Interviewer: This site on Immunity protein 26, from Bacteroidota, mixes oily side chains with charged groups and exposed loop backbone. How can a nanobody cover the oily parts without leaving polar groups buried and unpaired?

The target is: MGRLSDFFPEGIKQEIANFNLEIGNVIKCFTSHTNPPKEKRFVILGINDEGNYVGSVFINTNVNFNIINSQELLELQYPIKNQANDYLDHDSFIDCSELFEFDRQSLYDLLMKEPERALGKVLPEDLEKLFTLVKSSPIIEPKILKEYKLN

The starting nanobody is: EVQLVESGGGLVRAGGSLRLSCAASLRIPLDWIFMVGWFRQDPGKEREFVAAIVVRIGYPSYPDSVKGRFTISKDNARNAVYLQMNNLKPEDTAVYYCAVDRNGGLDIDAFNYWGQGTQVTVSS

Here is the predicted structure of the unmutated complex.
């Protein structure tokens, strides 16, 4: 049996990449948003008006208590189970305290080259809870929340 | 999770037609499904790709072995996908499976949800 991809035209890969850059999608990519830079999984929660940036929250296996150092910030860590969510390797926490921007074209180019970095969408009920938590973050500037329609 | 229910299988003479249906659970909206596929399997063999449709745009794909005879389609109103099988041949005899690809992968492993299967038997 040949590869399933052999049955689809070139334009379908563009449609797949666009499908995987929508709100709720989980992407794994190397990012300098962390120190040191490393591979991270993140959930896209918003797209700016121009459509050229996505606002995202990171998925962590463990809570980093050097950064998450108050009860308020700890309450913004959303626990998520690997068993029900195949975009995860381990039980994890989604950190809704901060929002990180990614250039959409760069992610698109990445997914065209490495489509396996698109890991699927969070469930609708999880997405709604993530919206609620992000809106309550004391760290995210109100103008950023407004820019990504998370206000 | 997603529950898939196939129907429409059965016994038919060579040259005949059957229409298979696949209905998905409403727990996952259609907008969150990238692709629905049909696969078939003879005992002791690997599953064979039969047809797929990219749900959002309605794009169908088929291997040469069934192209021109089989048609995959969707019905948004009934939240269902169909496989119309015309001019059936004895070699089309197999268990037919409906499967869902939520993630947009182009690999059989991207199909994370599978139905129970429905038997299609084509007699000479």
């Amino acid at each position: 049996m040949g590869r399933l991809s052999d049955f689809f035209p070139e334009g379908i890969k563009q449609e797949i990449a666009n499908f995987n850059l929508e709100i709720g999608n989980v992407i794994k990519c190397f990012t300098s948003h962390t120190n040191p830079p490393k591979e991270k999984r993140f959930v896209i929660l918003g797209i700016n008006d121009e459509g050229n940036y996505v606002g995202s929250v990171f998925i962590n296996t463990n809570v980093n208590f050097n950064i998450i150092n108050s009860q308020e910030l700890l309450e913004l860590q959303y626990p998520i189970k690997n068993q029900a969510n195949d975009y995860l390797d381990h039980d994890s926490f989604i950190d809704c305290s901060e929002l990180f921007e990614f250039d959409r074209q760069s992610l698109y180019d990445l997914l065209m080259k490495e489509p396996e970095r698109a890991l699927g969408k969070v469930l609708p009920e999880d997405l709604e809870k993530l919206f609620t938590l992000v809106k309550s973050s004391p760290i995210i500037e109100p103008k950023i929340l407004k820019e990504y329609k998370l206000n | 999770e997603v529950q898939l229910v196939e129907s429409g299988g059965g016994l038919v003479r060579a040259g005949g037609s059957l229409r298979l249906s696949c209905a998905a659970s409403l727990r996952i909206p259609l907008d969150w499904i990238f692709m629905v596929g049909w696969f078939r399997q003879d005992p002791g063999k690997e599953r064979e790709f039969v047809a797929a449709i990219v749900v959002r745009i309605g794009y169908p794909s088929y291997p040469d072995s069934v192209k021109g005879r089989f048609t995959i389609s969707k019905d948004n109103a009934r939240n269902a996908v169909y496989l119309q099988m015309n001019n059936l041949k004895p070699e089309d005899t197999a268990v037919y499976y409906c499967a869902v690809d939520r993630n947009g992968g182009l690999d059989i492993d991207a199909f994370n949800y599978w139905g129970q299967g429905t038997q299609v038997t084509v007699s000479s």

Designer: All structures and binding outcomes here come from computation, not measurement. Numbering runs sequentially along each chain, with no antibody scheme. Each candidate is made from and compared with the baseline, the best design so far.

Interviewer: In the model, does D107Y in CDR3 tighten or loosen the complex?

Designer: Neither; the modelled complex is about as tight. D107 only grazes target L4, whereas tyrosine lies against target R3 and E116 and hydrogen-bonds to the latter. Other contacts come and go, possibly offsetting that gain. The baseline stays.

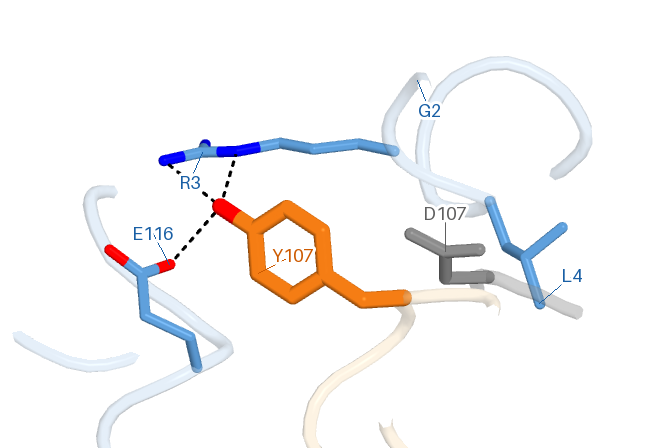
D107Y is shown with the old side chain gray, the new one orange, and target G2, R3, L4 and E116 blue. Here and below, any dashes link polar atoms that lie close in one sampled model; the description keeps to bonds found in a majority of the models.

Interviewer: Should I33P in CDR1 be avoided?

Designer: Not necessarily; it is predicted to be neutral. Isoleucine only brushes target F19 and proline has no lasting contact, so little seems to be at stake. I33 remains.

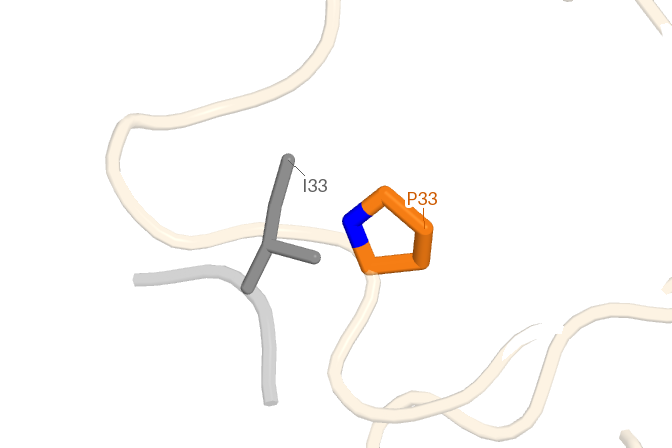
I33P is shown with no target residue near enough to draw.

Interviewer: How does R102V in CDR3 affect the bound state?

Designer: Its computed stability is essentially unaltered. Arginine hydrogen-bonds to the backbone of target K121, while valine just reaches target F19. That bond appears dispensable, but the mutation is not kept.

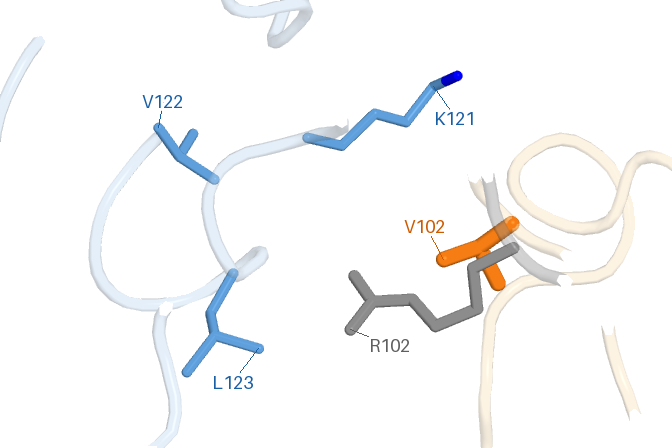
R102V is shown with target K121, V122 and L123.

Interviewer: Characterise the binding outcome of W32Y in CDR1.

Designer: Predicted binding is about unchanged. Tryptophan rests on target K121, V122, P124 and L127. The smaller tyrosine retains K121 and P124, apparently enough to match it. The baseline keeps W32.

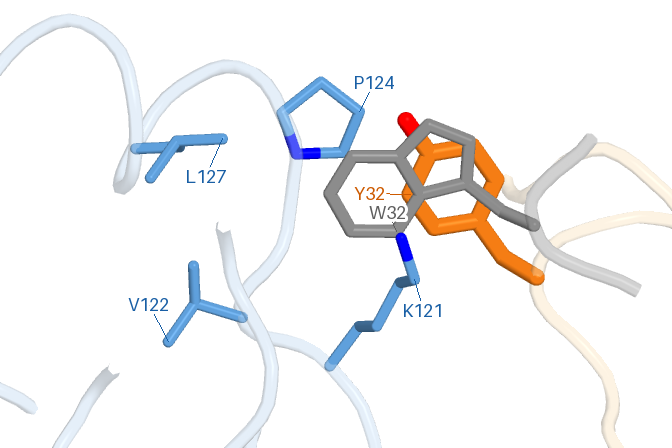
W32Y is shown with target K121, V122, P124 and L127.

Interviewer: Is F34K in CDR1 affinity-enhancing, affinity-reducing or neutral?

Designer: Affinity-enhancing in the prediction, and it becomes the baseline. Phenylalanine sits against target I16 and F19; lysine instead hydrogen-bonds to target N20 and N25. A flexible chain with a polar tip may suit this boundary, where oily helix residues give way to asparagines.

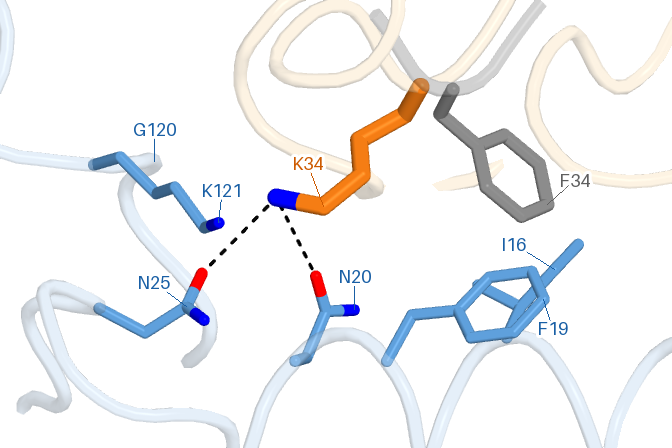
F34K is shown with target I16, F19, N20 and N25.

Interviewer: Does I57L+D107E+I108F tighten or loosen the modelled complex?

Designer: It tightens the modelled complex, and all three carry forward. In CDR2, I57 touches target F19, while leucine also reaches I12 and E15 on that helix. In CDR3, D107 and I108 both skim target L4. The new F108 spreads across target M1, G2, R3, L4 and F7, while E107 sits near the like charge of target E116. Broader packing plausibly outweighs that repulsion, but no single mutation can take the credit.

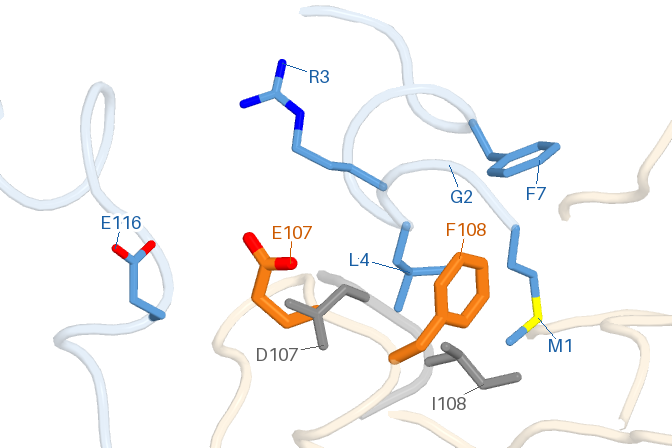
I108F and D107E are shown with target M1, G2, R3, L4, F7 and E116.

Interviewer: Should N103T in CDR3 be avoided?

Designer: No, it greatly boosts predicted binding and joins the baseline. Both residues lie against target L119 and form a backbone hydrogen bond with target G120, so the contacts don't explain so large a gain. Threonine's branched side chain might help hold the loop in shape.

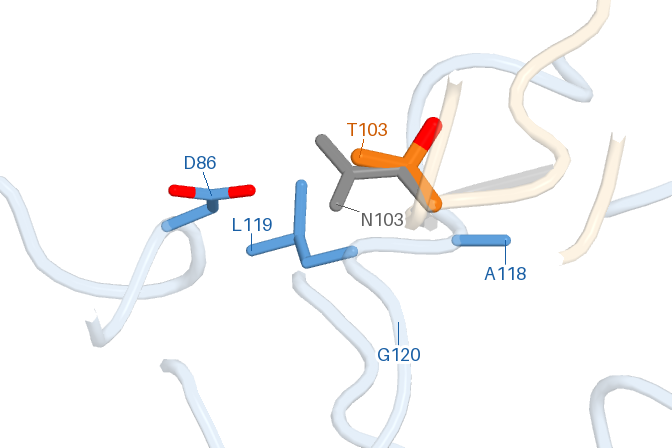
N103T is shown with target D86, A118, L119 and G120.

Interviewer: What is the impact of K34P+R56V+G104R on the bound state?

Designer: The computed bound state is strongly destabilised, so the baseline stands. Proline trades lysine's hydrogen bonds for contact with target F19. In CDR2, V56 still touches F19 but loses arginine's salt bridge to target E22. R104 leans on target P115 and E116, without glycine's backbone bond to target N20. Losing these polar pairings together is a likely cause, though the effects cannot be separated.

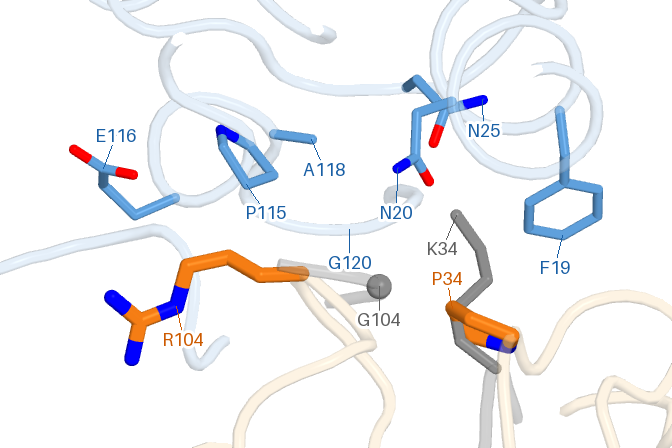
G104R and K34P are shown with target F19, N20, N25, P115 and E116.

Interviewer: Characterise the binding outcome of T103V.

Designer: Severely impaired binding is predicted, and T103 stays. Valine still meets target L119, but the backbone bond to target G120 disappears. Valine has nearly threonine's shape, with a methyl replacing the hydroxyl, so branching alone is insufficient. Since asparagine also keeps that bond, a polar side chain may support the backbone arrangement, with threonine fitting best.

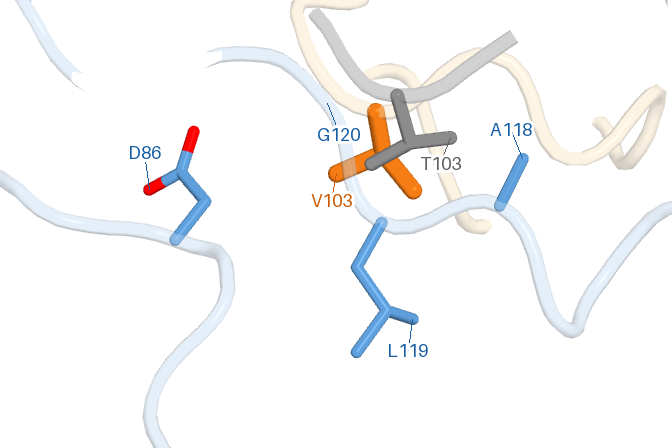
T103V is shown with target D86, A118, L119 and G120.

Interviewer: How would you classify G104S for affinity?

Designer: Neutral, by prediction. Glycine and serine both hydrogen-bond to target N20 through the binder's backbone, which suggests there is room for a small side chain but no benefit from this one. G104 remains.

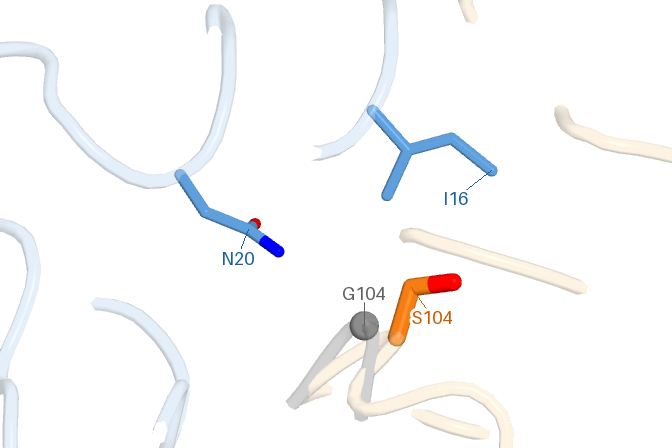
G104S is shown with target I16 and N20.

Interviewer: Does R102M tighten or loosen the complex?

Designer: Neither, in the model. In this baseline, arginine only brushes target A84, D86, G120 and K121, and methionine brushes the last two. With so little engagement, the charge seems to matter little. The baseline holds.

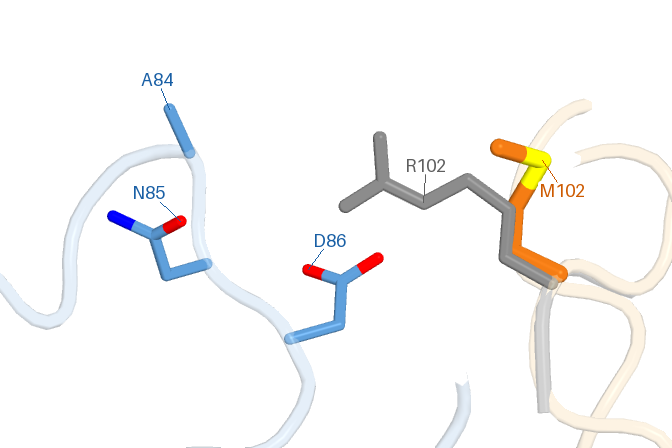
R102M is shown with target A84, N85 and D86.

Interviewer: Should Y59V in CDR2 be avoided?

Designer: Yes, predicted binding drops, so Y59 stays. Tyrosine covers target F8, P9 and I12, whereas valine reaches only I12. This hydrophobic patch probably needs the reach and flat face of a ring, which fits well against phenylalanine and proline.

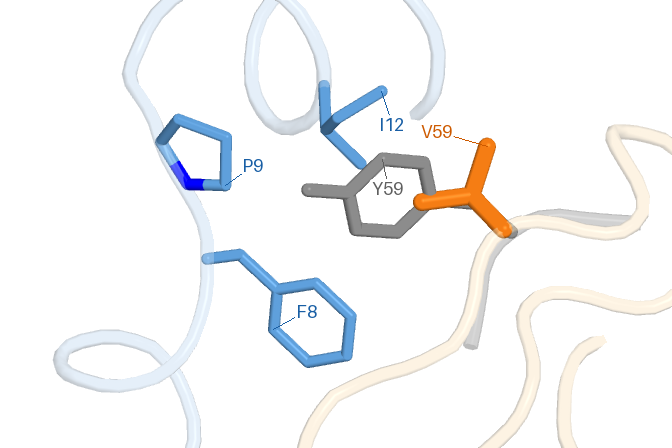
Y59V is shown with target F8, P9 and I12.

Interviewer: How does W32Y affect the bound state on the present baseline?

Designer: The modelled bound state is stabilised, and Y32 carries forward. Here tryptophan contacts target K121, L123 and P124 and hydrogen-bonds to K121's backbone. Tyrosine keeps that packing, adds target V122 and bonds to its backbone instead. Elsewhere, binder K34 loses its hydrogen bonds. The same mutation is neutral on the starting design, so the intervening changes may position the ring differently.

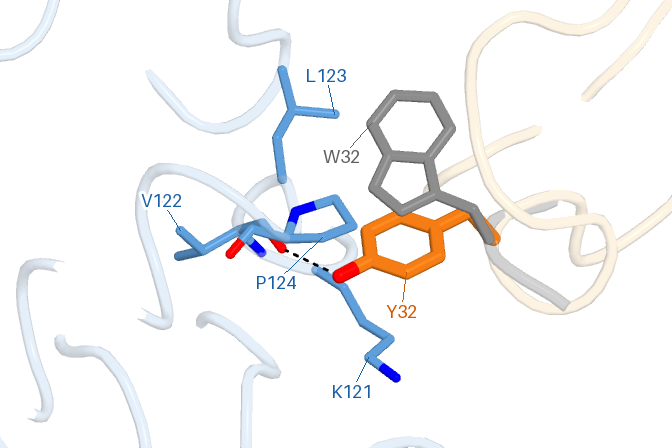
W32Y is shown with target K121, V122, L123 and P124.

Interviewer: What is the binding outcome of D31S in CDR1?

Designer: Computed binding is about unchanged. Aspartate forms a salt bridge with target K121, and serine makes no persistent contact. Such bridges can contribute little when water solvates the separated charges nearly as well. D31 stays.

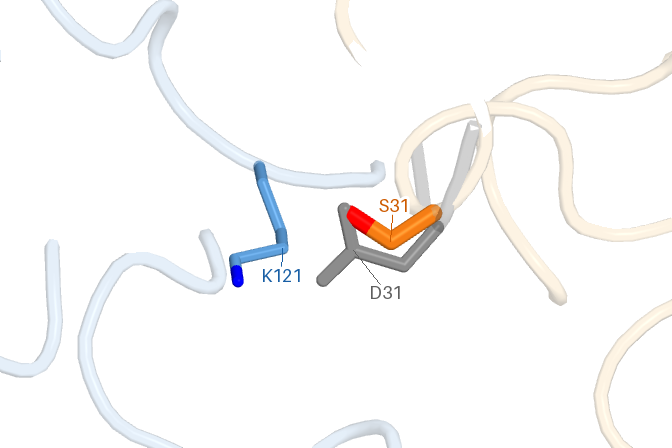
D31S is shown with target K121.

Interviewer: Classify R102L as affinity-enhancing, affinity-reducing or neutral.

Designer: It is expected to be neutral and is not kept. Arginine now has a salt bridge to target D86, while leucine merely skims target D86, G120 and K121. Binder K34 regains its hydrogen bonds, which might compensate, but the valine and methionine results suggest position 102 is simply tolerant.

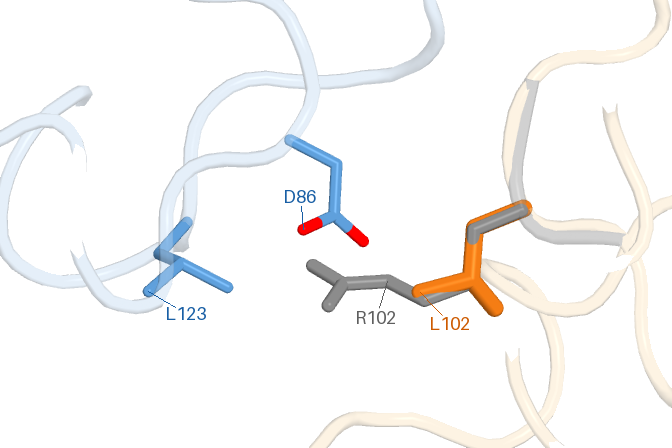
R102L is shown with target D86 and L123.

Interviewer: Does Y32L+L106D+Y113F tighten or loosen the complex?

Designer: It loosens the modelled complex considerably, and the baseline stands. Of tyrosine's partners along target K121 to P124, L32 keeps only K121. In CDR3, L106 nestles among target S5, F8, K13, I16 and P115, whereas aspartate hardly reaches target G2, R3 and L4. F113 lacks a hydroxyl and loses the hydrogen bond to target D86. Putting a charge in leucine's largely oily seat is probably costly, but any of the three could contribute.

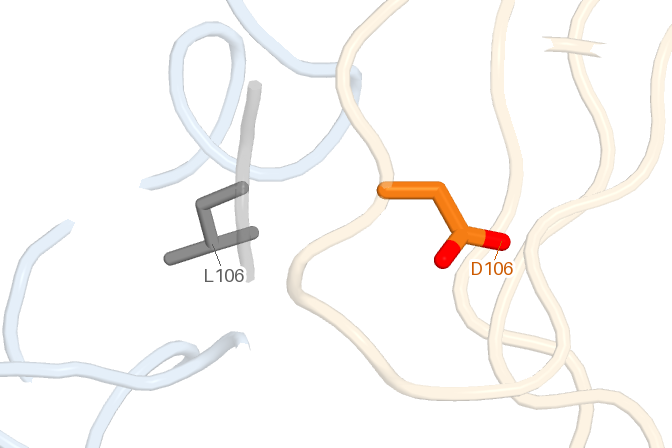
L106D is shown with the old binder laid onto the new pose and no target residue near enough to draw.

Interviewer: Should K34F be avoided?

Designer: Yes, predicted binding falls, and K34 stays. Lysine now only grazes target N20, N25 and K121, so its own hydrogen bonds cannot explain the preference. Phenylalanine settles against target I16, while binder Y32 loses its hold on target V122 and binder P29 leaves target P124. Lysine may therefore help by letting the rest of CDR1 sit well.

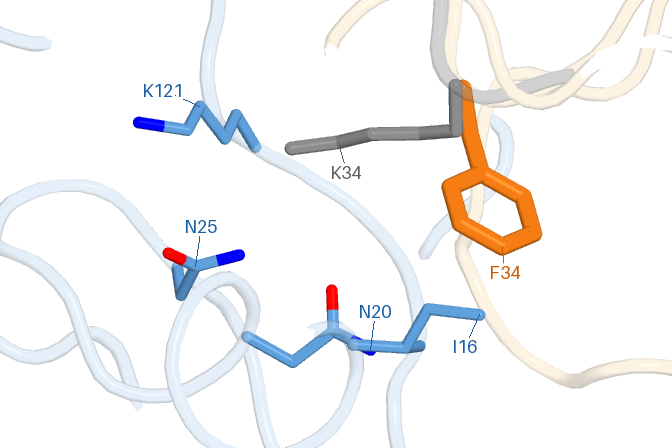
K34F is shown with target I16, N20, N25 and K121.

Interviewer: Which design is best overall?

Designer: The one carrying W32Y+F34K+I57L+N103T+D107E+I108F. It is predicted to bind far better than the start, with a confidently modelled interface.

Its sequence is: EVQLVESGGGLVRAGGSLRLSCAASLRIPLDYIKMVGWFRQDPGKEREFVAAIVVRLGYPSYPDSVKGRFTISKDNARNAVYLQMNNLKPEDTAVYYCAVDRTGGLEFDAFNYWGQGTQVTVSS

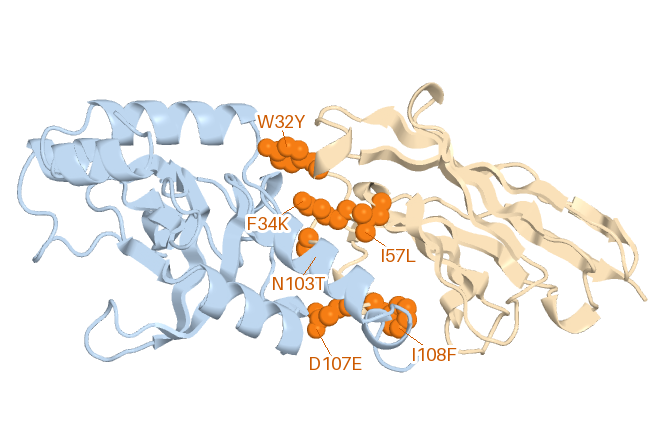
The whole final complex is shown with the target pale blue, the binder pale orange and the side chains that differ from the start as orange spheres.

Interviewer: What does this target want from a binder?

Designer: The predictions favor broad hydrophobic cover of the target's N-terminal region. That means an aromatic ring at binder position 59 over target F8, P9 and I12. Binder L57, L106 and F108 extend the cover, though their evidence comes from combined mutations.

Along the target's L119 to P124 loop, they favor side-chain packing together with hydrogen bonds to the backbone: threonine at binder position 103 and, in this setting, tyrosine at 32. Lysine is preferred to phenylalanine at 34. Binder R56, G104 and Y113 supply polar pairings with target E22, N20 and D86, while binder positions 31, 33, 102 and 107 appear tolerant.

The predictions argue against valine at 59 or 103, and against combinations that strip several polar pairings or put a charge at 106 while removing the ring at 32.